There is just one arginine among the target residues at this site, and it sits among five acids. Keep that picture in mind: a mostly negative surface with a single positive spot. The target is a pectinesterase inhibitor domain-containing protein from Poaceae, the grass family, and the sequence may be one domain of it.

Target sequence: MKLLQALCPLVFLLACSTSNASVLQDACKSFAAKHPETGYYAYCIKFFQADKGSGSADKRGLAAIAVKITGAAAKSTAQHIAALRASEKDTKRLAGLKDCSEVYSQAVDQTGVAAKGIASATPRGRADAVTALSAVEDAPGTCEQGFQDLGVPSPLASEDAEFRKEASIALSVTEAL

The binder is a minibinder of 70 residues, and it meets the target through two helices.

Starting binder sequence: GLTDHEYHMLARRLLATAMKALEKSNLSDEARSEKREKAYMIFKKMMEAEEEKEREELIKELIAVIESIL

A model of the two together, with the target as the first chain:
């Protein structure tokens, strides 16, 4: 009796640590369950490795981390688009790249809106974050639609596909709050 | 009428205009959230719409949301 009572605090501490570690695993399992393609769980785990805090985060912390990583990716993609625009000579590809610059600028702004909504810890803040992240997740498809509408091959197909997955992780984790 | 390219980019630009206007607005948090959702829902319909008459109607709807914010 006394030995079991003395071990309860330690077992509780270990269960809490394990529970926090499994928040990341559960989030990535939920994300992968929505995507029948192979490798989505591993992708999600790797995505969160960009921030060391992911392994110990609760659900709200994990959502905030996902939005931070996605926002950085949007900025990085926007910088790559600017570099492509600087050297592009084809009028149609340039118009498509200009469209993508606008779309990714909007995505950067909307990750800011999402971060504020998550931090508020209110049902309305969550709803605002979900709406903002839905618009972020649509950004790569809008960029690709521009090249399709112009009848030219996209120079961003790989980056747009990667960004969509990142935004989808952020949206999935935020929807679970 | 607008080409598909012009139309799809107009839809995205109107959404961005609505989102910026909401950030600057004096609306209550509840009204801001409702109008944000409405603007996004109209944008999604715009990206799916193919008929010119439907496209014109959706442009007017999204502009009306923007005007209701200002």
């Amino acid at each position: 009796m006394k030995l079991l009572q003395a071990l309860c605090p330690l077992v509780f501490l270990l269960a809490c640590s394990t529970s926090n570690a499994s928040v990341l695993q559960d989030a990535c399992k939920s994300f992968a369950a929505k995507h029948p393609e192979t490798g989505y769980y591993a992708y999600c785990i790797k995505f969160f490795q960009a921030d060391k805090g992911s392994g110990s985060a609760d659900k709200r912390g994990l959502a905030a981390i996902a939005v931070k990583i996605t926002g950085a990716a949007a900025k990085s993609t926007a910088q790559h688009i600017a570099a492509l625009r600087a050297s592009e000579k084809d009028t149609k590809r340039l118009a498509g790249l200009k469209d993508c610059s606008e779309v990714y600028s909007q995505a950067v702004d909307q990750t800011g809106v999402a971060a504020k909504g998550i931090a508020s810890a209110t049902p309305r803040g969550r709803a605002d974050a979900v709406t903002a992240l839905s618009a972020v997740e649509d950004a790569p498809g809008t960029c690709e639609q521009g090249f399709q509408d112009l009848g030219v091959p996209s120079p961003l197909a790989s980056e747009d596909a990667e960004f969509r997955k990142e935004a989808s992780i952020a949206l999935s984790v935020t929807e679970a709050l | 009428g607008l080409t598909d390219h012009e139309y799809h980019m107009l839809a995205r630009r109107l959404l961005a205009t609505a989102m910026k206007a909401l950030e600057k607005s004096n609306l209550s948090d509840e009204a801001r959230s409702e109008k944000r959702e409405k603007a996004y829902m109209i944008f999604k319909k715009m990206m799916e719409a193919e008929e010119e008459k439907e496209r014109e109607e959706l442009i007017k709807e999204l502009i009306a949301v923007i005007e209701s914010i200002l």

The arginine is the target's Arg124, and the acids are Asp99, Glu102, Asp128, Asp138 and Asp149. Between them lie small and polar residues such as Thr131, Ala135, Thr142 and Gln145. Each candidate carries one or two mutations on the reference, the best design so far. Everything here, structures and binding effects alike, comes from computation; none of it has been measured.

## Met19→Lys with Lys44→Met

Our first reference is the starting design. Its Met19, on helix 1, packs against the target's Gln110. Its Lys44, on helix 2, forms a salt bridge with the target's Asp138. The candidate changes both.

In silico, Met19→Lys with Lys44→Met should lower affinity for the target, and by a large margin. The reference stays. The model no longer places either side chain with confidence. A likely contributor is the loss of positive charge opposite Asp138, though the two mutations are not separated.

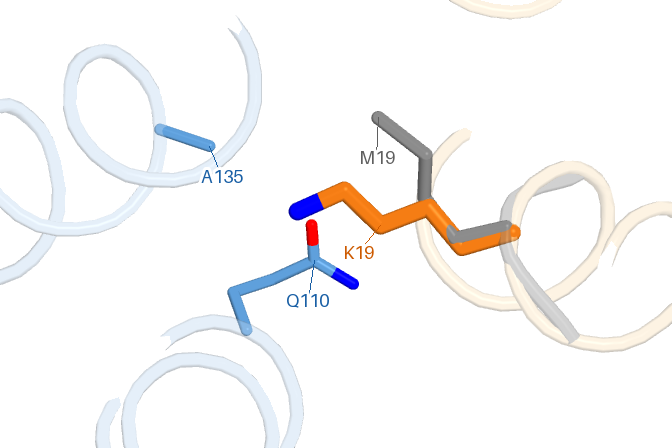
Met19→Lys laid onto the earlier design's pose, with the old side chain in gray, the new one in orange and the target's Gln110 and Ala135 in blue. In every panel, a dashed line is a polar contact in that particular model; the text follows the consensus of the predictions, so the two can differ.

## Arg12→Glu with Arg36→Gly

Arg12, on helix 1, packs on the target's Val103, Gln106, Ala139 and Thr142, and hydrogen-bonds to Gln106 and to the backbone of Ala135. Arg36, on helix 2, packs on Asp128 and Thr131 and pairs its charge with Asp128.

Applied to this binder, Arg12→Glu with Arg36→Gly is predicted to be strongly detrimental to binding the target, so the reference is unchanged. Neither new residue has a reliable predicted position. The pair removes two positive charges and adds a negative one, which probably suits an acidic surface badly.

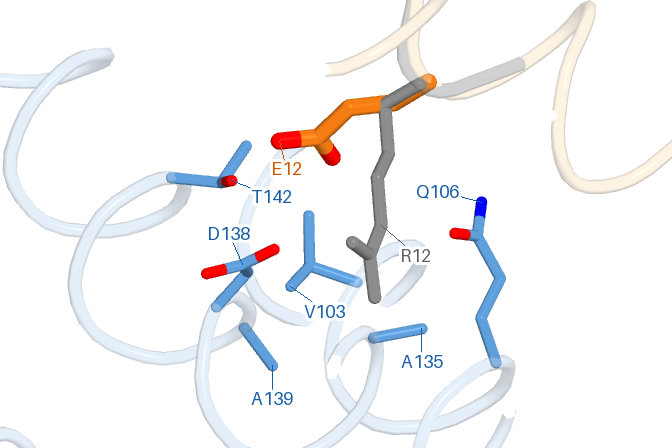
Arg12→Glu laid onto the earlier design's pose, beside the target's Val103, Gln106, Ala135, Asp138, Ala139 and Thr142.

## His8→Phe with Glu30→Gln

His8, on helix 1, packs on the target's Gln145 and hydrogen-bonds to Asp149. Glu30, on helix 2, packs on Arg124.

The way I see it, His8→Phe with Glu30→Gln is a plain loss for predicted binding, and we keep the reference. Phe8 still packs on Gln145, but the hydrogen bond to Asp149 is gone. Gln30 makes only slight contact with Arg124, and the binder's His5 no longer packs on the target's Leu150. Phenylalanine's side chain cannot hydrogen-bond as histidine's does, which may be part of the cost.

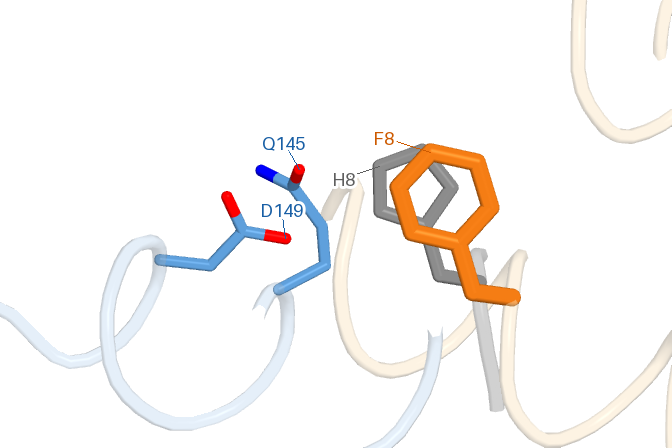
His8→Phe beside the target's Gln145 and Asp149.

## Asp29→Ile with Lys44→Arg

Asp29, on helix 2, lightly touches the target's Arg124. Lys44 is still the partner of Asp138.

Binding is evaluated for Asp29→Ile with Lys44→Arg, which is predicted to hurt it badly. The mutations are not carried forward. Confidence in the placement of both side chains disappears. Arginine keeps lysine's positive charge, so the contacts don't explain so large a fall, and the pair doesn't tell us which change is responsible.

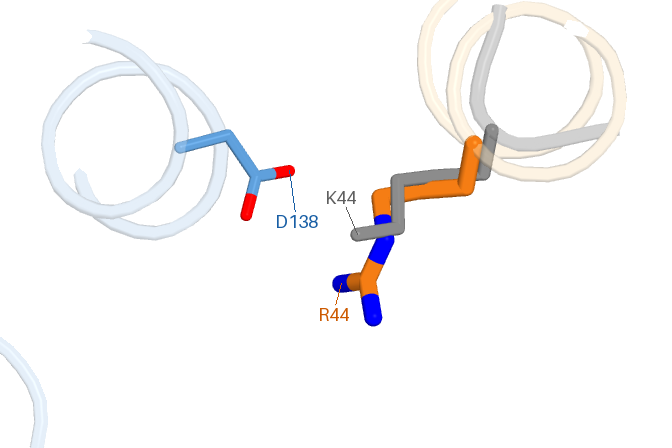
Lys44→Arg beside the target's Asp138.

## Arg12→Ala with Glu23→Arg

Here is Arg12 again, with its packing and hydrogen bonds around Gln106 and Ala135. Its companion, Glu23, lies further along helix 1 and only grazes the target's Val113.

In silico, Arg12→Ala with Glu23→Arg should lower affinity for the target, again by a large margin. The reference holds. No dependable contacts are predicted at either position. Alanine is too small and nonpolar to replace what Arg12 does, a plausible cause, although Glu23→Arg may contribute.

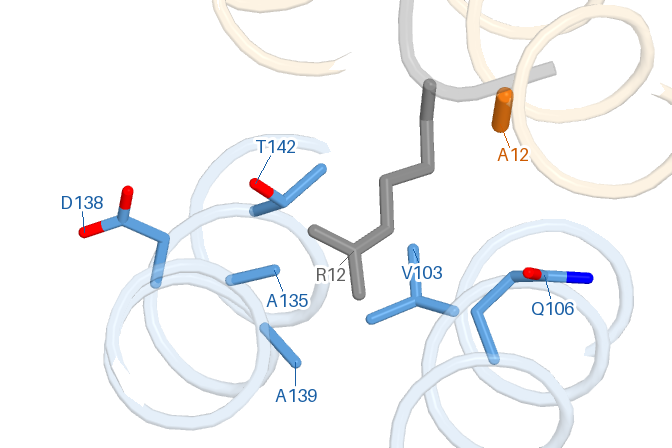
Arg12→Ala beside the target's Val103, Gln106, Ala135, Asp138, Ala139 and Thr142.

## Arg13→Leu

This is a single mutation. Arg13, on helix 1, makes a salt bridge with the target's Glu102.

Applied to this binder, Arg13→Leu is predicted to be beneficial for binding the target, and it becomes part of the reference. Leu13 itself has no lasting contact with the target. Around it, Arg12 now packs on Asp99 and forms a salt bridge with it, giving up its hydrogen bonds to Gln106 and the Ala135 backbone. Tyr40 gains a hydrogen bond to the backbone of Ser134, while Met9 stops packing on Asp99. Perhaps Arg12's new charge pairing outweighs the lost one, but that is only an inference.

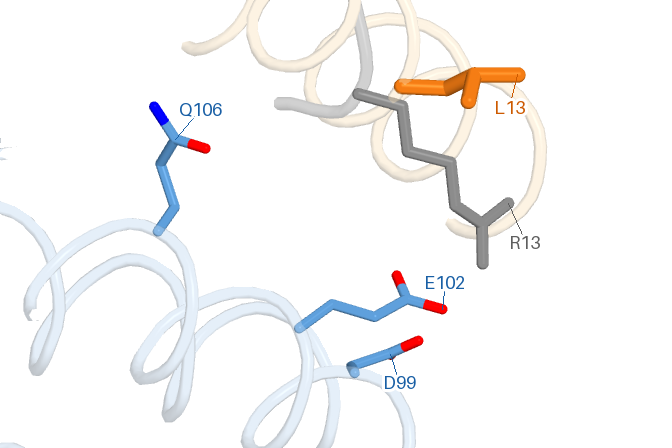
Arg13→Leu beside the target's Asp99, Glu102 and Gln106.

## Arg36→His

In the new reference, Arg36 holds its salt bridge with the target's Asp128.

The way I see it, Arg36→His is a loss for predicted binding, a plain one, and the reference keeps its arginine. His36 packs on Thr131 instead, and the salt bridge is gone. Histidine is smaller and usually uncharged near neutral pH, so it is probably a weaker partner for an acid.

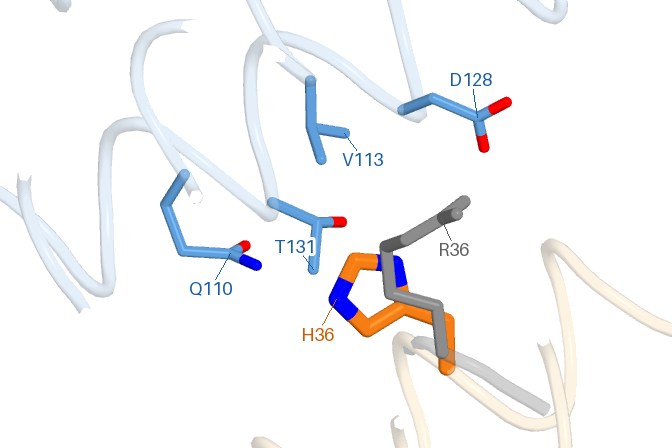
Arg36→His beside the target's Gln110, Val113, Asp128 and Thr131.

## Lys44→Arg with Met47→Trp

Lys44→Arg returns, now with a different companion. Lys44 pairs with the target's Asp138, and Met47, one turn further along helix 2, makes slight contact with Thr142 and Gln145.

Binding is evaluated for Lys44→Arg with Met47→Trp, which is predicted to help it. Both mutations enter the reference. Arg44 keeps the salt bridge with Asp138, Trp47 packs firmly on Thr142 and Gln145, and Arg36 now also packs on Thr131. Tryptophan's broad aromatic surface is a reasonable explanation, but the pair is not split.

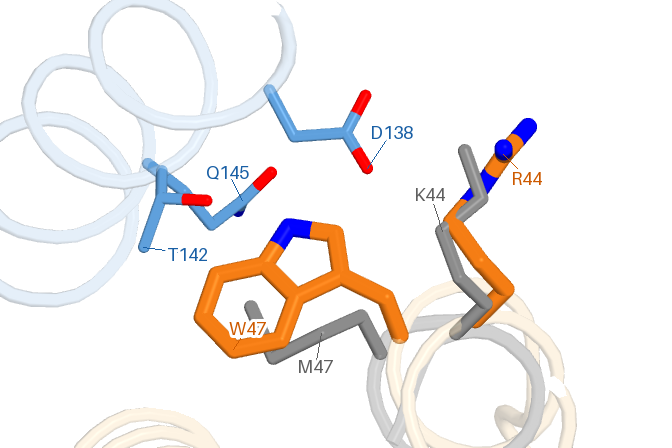
Met47→Trp and Lys44→Arg beside the target's Asp138, Thr142 and Gln145.

## His8→Tyr

Back to His8, which packs on the target's Gln145 and hydrogen-bonds to Asp149.

In silico, His8→Tyr should lower affinity for the target, by a large margin, so histidine stays in the reference. The model gives Tyr8 no trustworthy position. Tyrosine can hydrogen-bond too, so losing that ability is not the explanation; its greater size may be a problem, but the contacts don't show it.

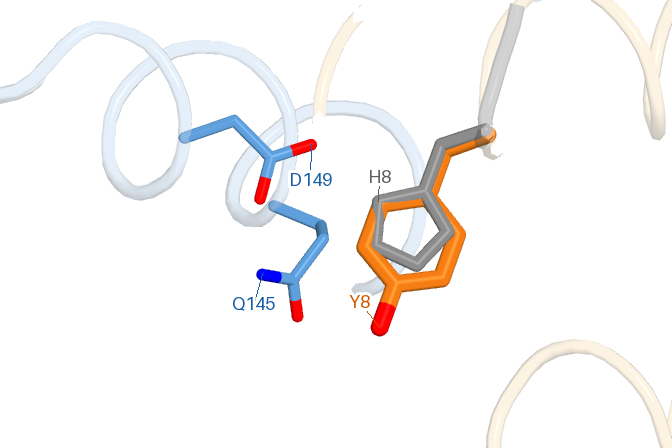
His8→Tyr laid onto the earlier design's pose, beside the target's Gln145 and Asp149.

## Ala16→Thr

Ala16, on helix 1, lies lightly against the target's Gln106.

Applied to this binder, Ala16→Thr is predicted to be strongly detrimental to binding the target. The reference keeps alanine. Thr16 touches Gln106 just as lightly as before, so the listed contacts give no reason for the drop. Threonine is a little larger and more polar, but whether that matters here is open.

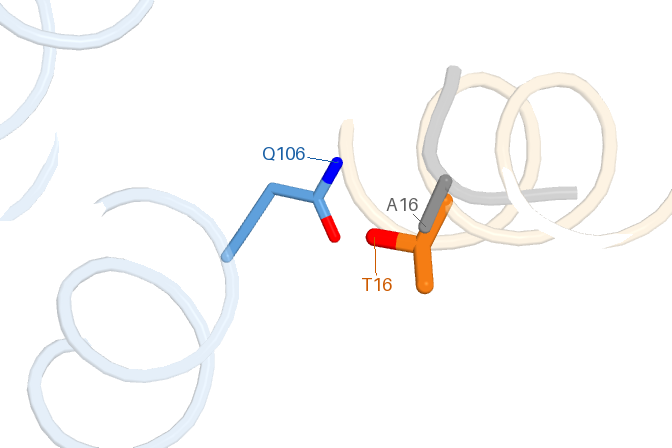
Ala16→Thr beside the target's Gln106.

## Tyr40→Ala with Trp47→Asn

Tyr40, on helix 2, packs on the target's Thr131, Ser134 and Ala135, and hydrogen-bonds to Asp138 and to the Ser134 backbone. Trp47 packs on Thr142 and Gln145.

The way I see it, Tyr40→Ala with Trp47→Asn is a heavy loss for predicted binding, and the reference keeps both aromatics. Neither replacement is placed with confidence. Two large aromatic surfaces vanish together, which likely matters, though we can't divide the blame.

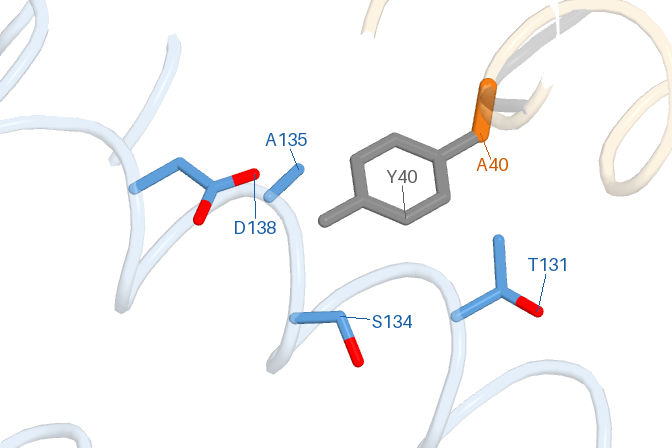
Tyr40→Ala laid onto the earlier design's pose, beside the target's Thr131, Ser134, Ala135 and Asp138.

## Leu15→Arg

Leu15, on helix 1, has only marginal contact with the target's Gln106.

Binding is evaluated for Leu15→Arg, which is predicted to hurt it badly. Leucine remains in the reference. Arg15 brushes Gln106 and Ala135, and Glu30 even gains packing on Arg124. The contacts therefore don't explain the result. Swapping a nonpolar side chain for a charged one may carry a cost inside the binder itself, but that is a guess.

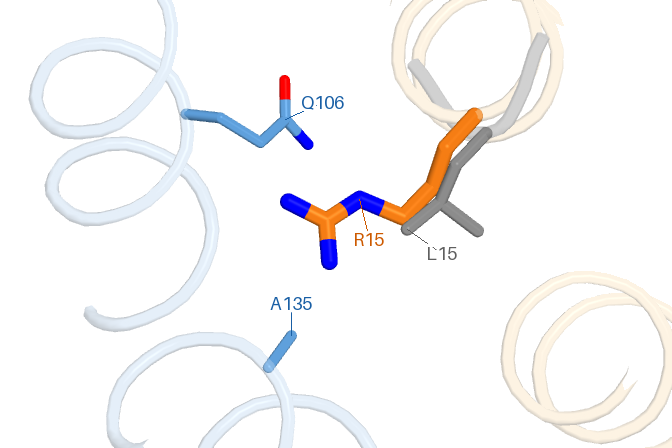
Leu15→Arg beside the target's Gln106 and Ala135.

## Glu37→Phe

Glu37, on helix 2, just reaches the target's Thr131.

In silico, Glu37→Phe should raise affinity for the target, and the reference now carries Phe37. Its own contact with Thr131 stays slight, while His8 gains packing on Asp149. Removing a negative charge near an acidic surface may help.

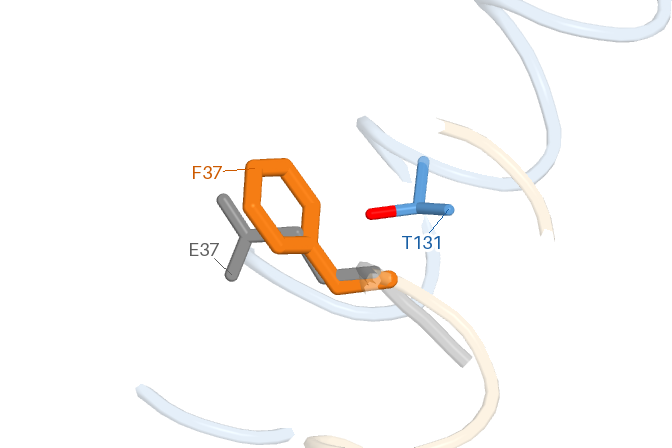
Glu37→Phe beside the target's Thr131.

## His5→Asn

His5, near the start of helix 1, hydrogen-bonds to the target's Asp99 and packs on Asp149 and Leu150.

Applied to this binder, His5→Asn is predicted to be strongly detrimental to binding the target, so the reference is unchanged. Asn5 has no well-defined predicted contacts. Asparagine is polar but smaller and not aromatic, so it probably offers too little surface.

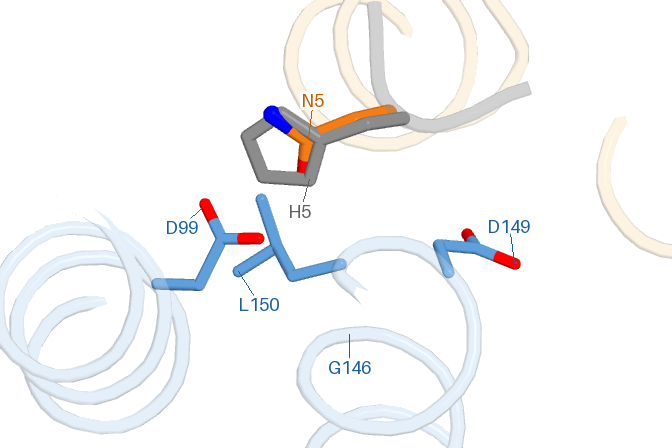
His5→Asn beside the target's Asp99, Gly146, Asp149 and Leu150.

## His5→Tyr with Met9→Arg

The same His5 changes again, together with Met9, which sits one turn along helix 1 and lightly touches the target's Asp99.

The way I see it, His5→Tyr with Met9→Arg is a gain for predicted binding, and both join the reference. Tyr5 keeps the hydrogen bond to Asp99 and packs on Asp99, Asp149 and Leu150. Arg9 forms salt bridges with Asp99 and Glu102, while His8 loses its packing on Asp149. A new positive charge facing two acids is a likely contributor, though the mutations come together.

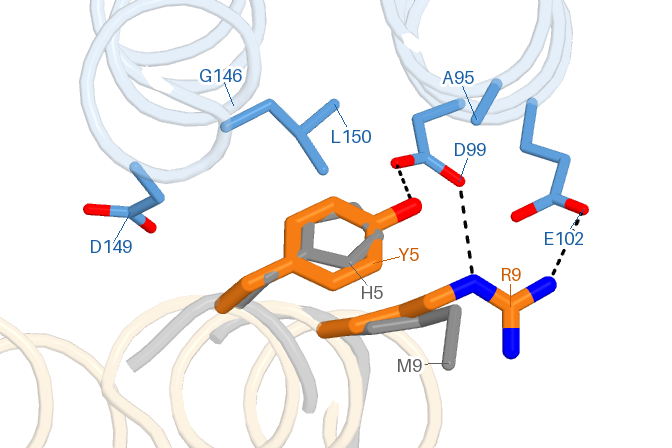
His5→Tyr and Met9→Arg beside the target's Ala95, Asp99, Glu102, Gly146, Asp149 and Leu150.

## Tyr5→His with Trp47→Arg

This candidate puts histidine back at position 5 and replaces Trp47, which packs on the target's Thr142 and Gln145.

Binding is evaluated for Tyr5→His with Trp47→Arg, which is predicted to hurt it plainly. The reference keeps Tyr5 and Trp47. His5 retains the Asp99 hydrogen bond and its packing on Asp149 and Leu150, but not on Asp99. Arg47 makes a salt bridge with Asp138, Asp4 packs on Asp149, and His8 packs on Asp149 and hydrogen-bonds to Gln145. These gains apparently don't repay the lost aromatic surface.

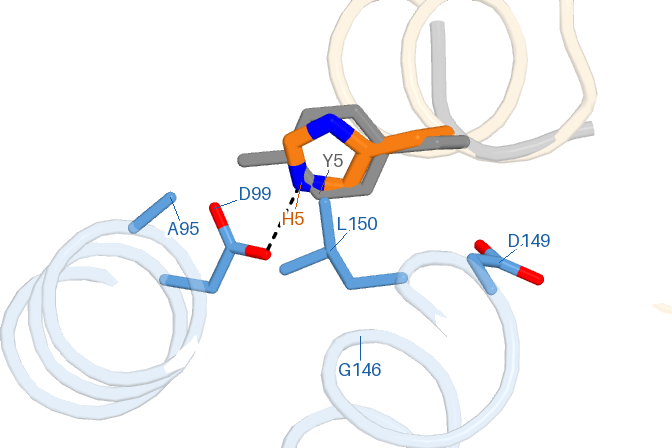
Tyr5→His beside the target's Ala95, Asp99, Gly146, Asp149 and Leu150.

## Asp4→Glu with Asp29→Lys

Asp4, on helix 1, places its negative charge close to the target's Asp149, an awkward pairing. Asp29 packs on Arg124.

In silico, Asp4→Glu with Asp29→Lys should not noticeably alter affinity for the target, and the reference stays as it is. Glu4 touches Asp149 only slightly and carries the same charge. Lys29 still packs on Arg124, so that packing apparently doesn't depend on opposite charges.

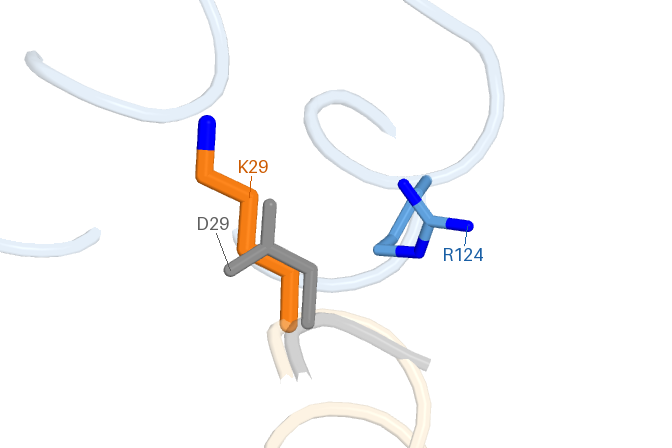
Asp29→Lys beside the target's Arg124.

## Where the reference ends up

The best design overall is the reference that enters that last comparison. It carries His5→Tyr, Met9→Arg, Arg13→Leu, Glu37→Phe, Lys44→Arg and Met47→Trp, and its predicted binding is far better than the starting design's.

Final binder sequence: GLTDYEYHRLARLLLATAMKALEKSNLSDEARSEKRFKAYMIFRKMWEAEEEKEREELIKELIAVIESIL

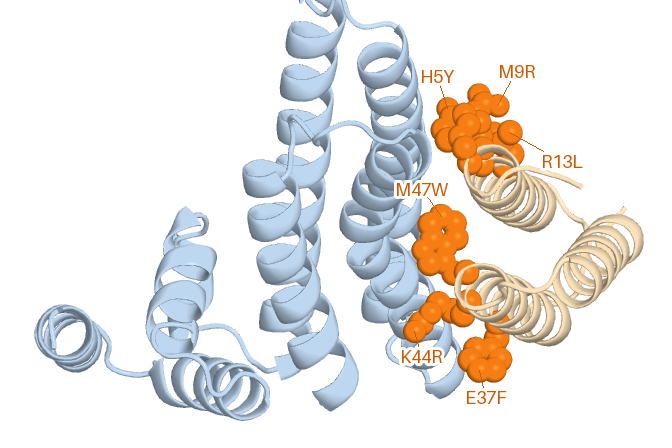
The whole final complex, with the target in pale blue, the binder in pale orange and the side chains that differ from the start as orange spheres.

## What this target wants from a binder

The predictions favor positive side chains placed against specific acids. On helix 1, that means arginine at 12 for Asp99, with arginine at 9 reaching Asp99 and Glu102. On helix 2, it means arginine at 36 for Asp128 and a positive residue at 44 for Asp138. Yet charge alone is not enough: losing Arg13's salt bridge goes with a predicted gain.

They also favor aromatic surface in the right places: tyrosine at 5, tyrosine at 40, and tryptophan at 47 against Thr142 and Gln145. The support for each is shared with a partner mutation. Position 8 is different: histidine is preferred there, and both larger aromatics tried fare worse, phenylalanine alongside a second change.

What to avoid? The predictions speak against histidine at 36, asparagine at 5, threonine at 16 and arginine at 15, the last two for reasons the contacts don't reveal. Glutamate or alanine at 12 also looks poor, though each was tried with a partner. Near Arg124, position 29 seems to tolerate lysine, while isoleucine there remains unresolved.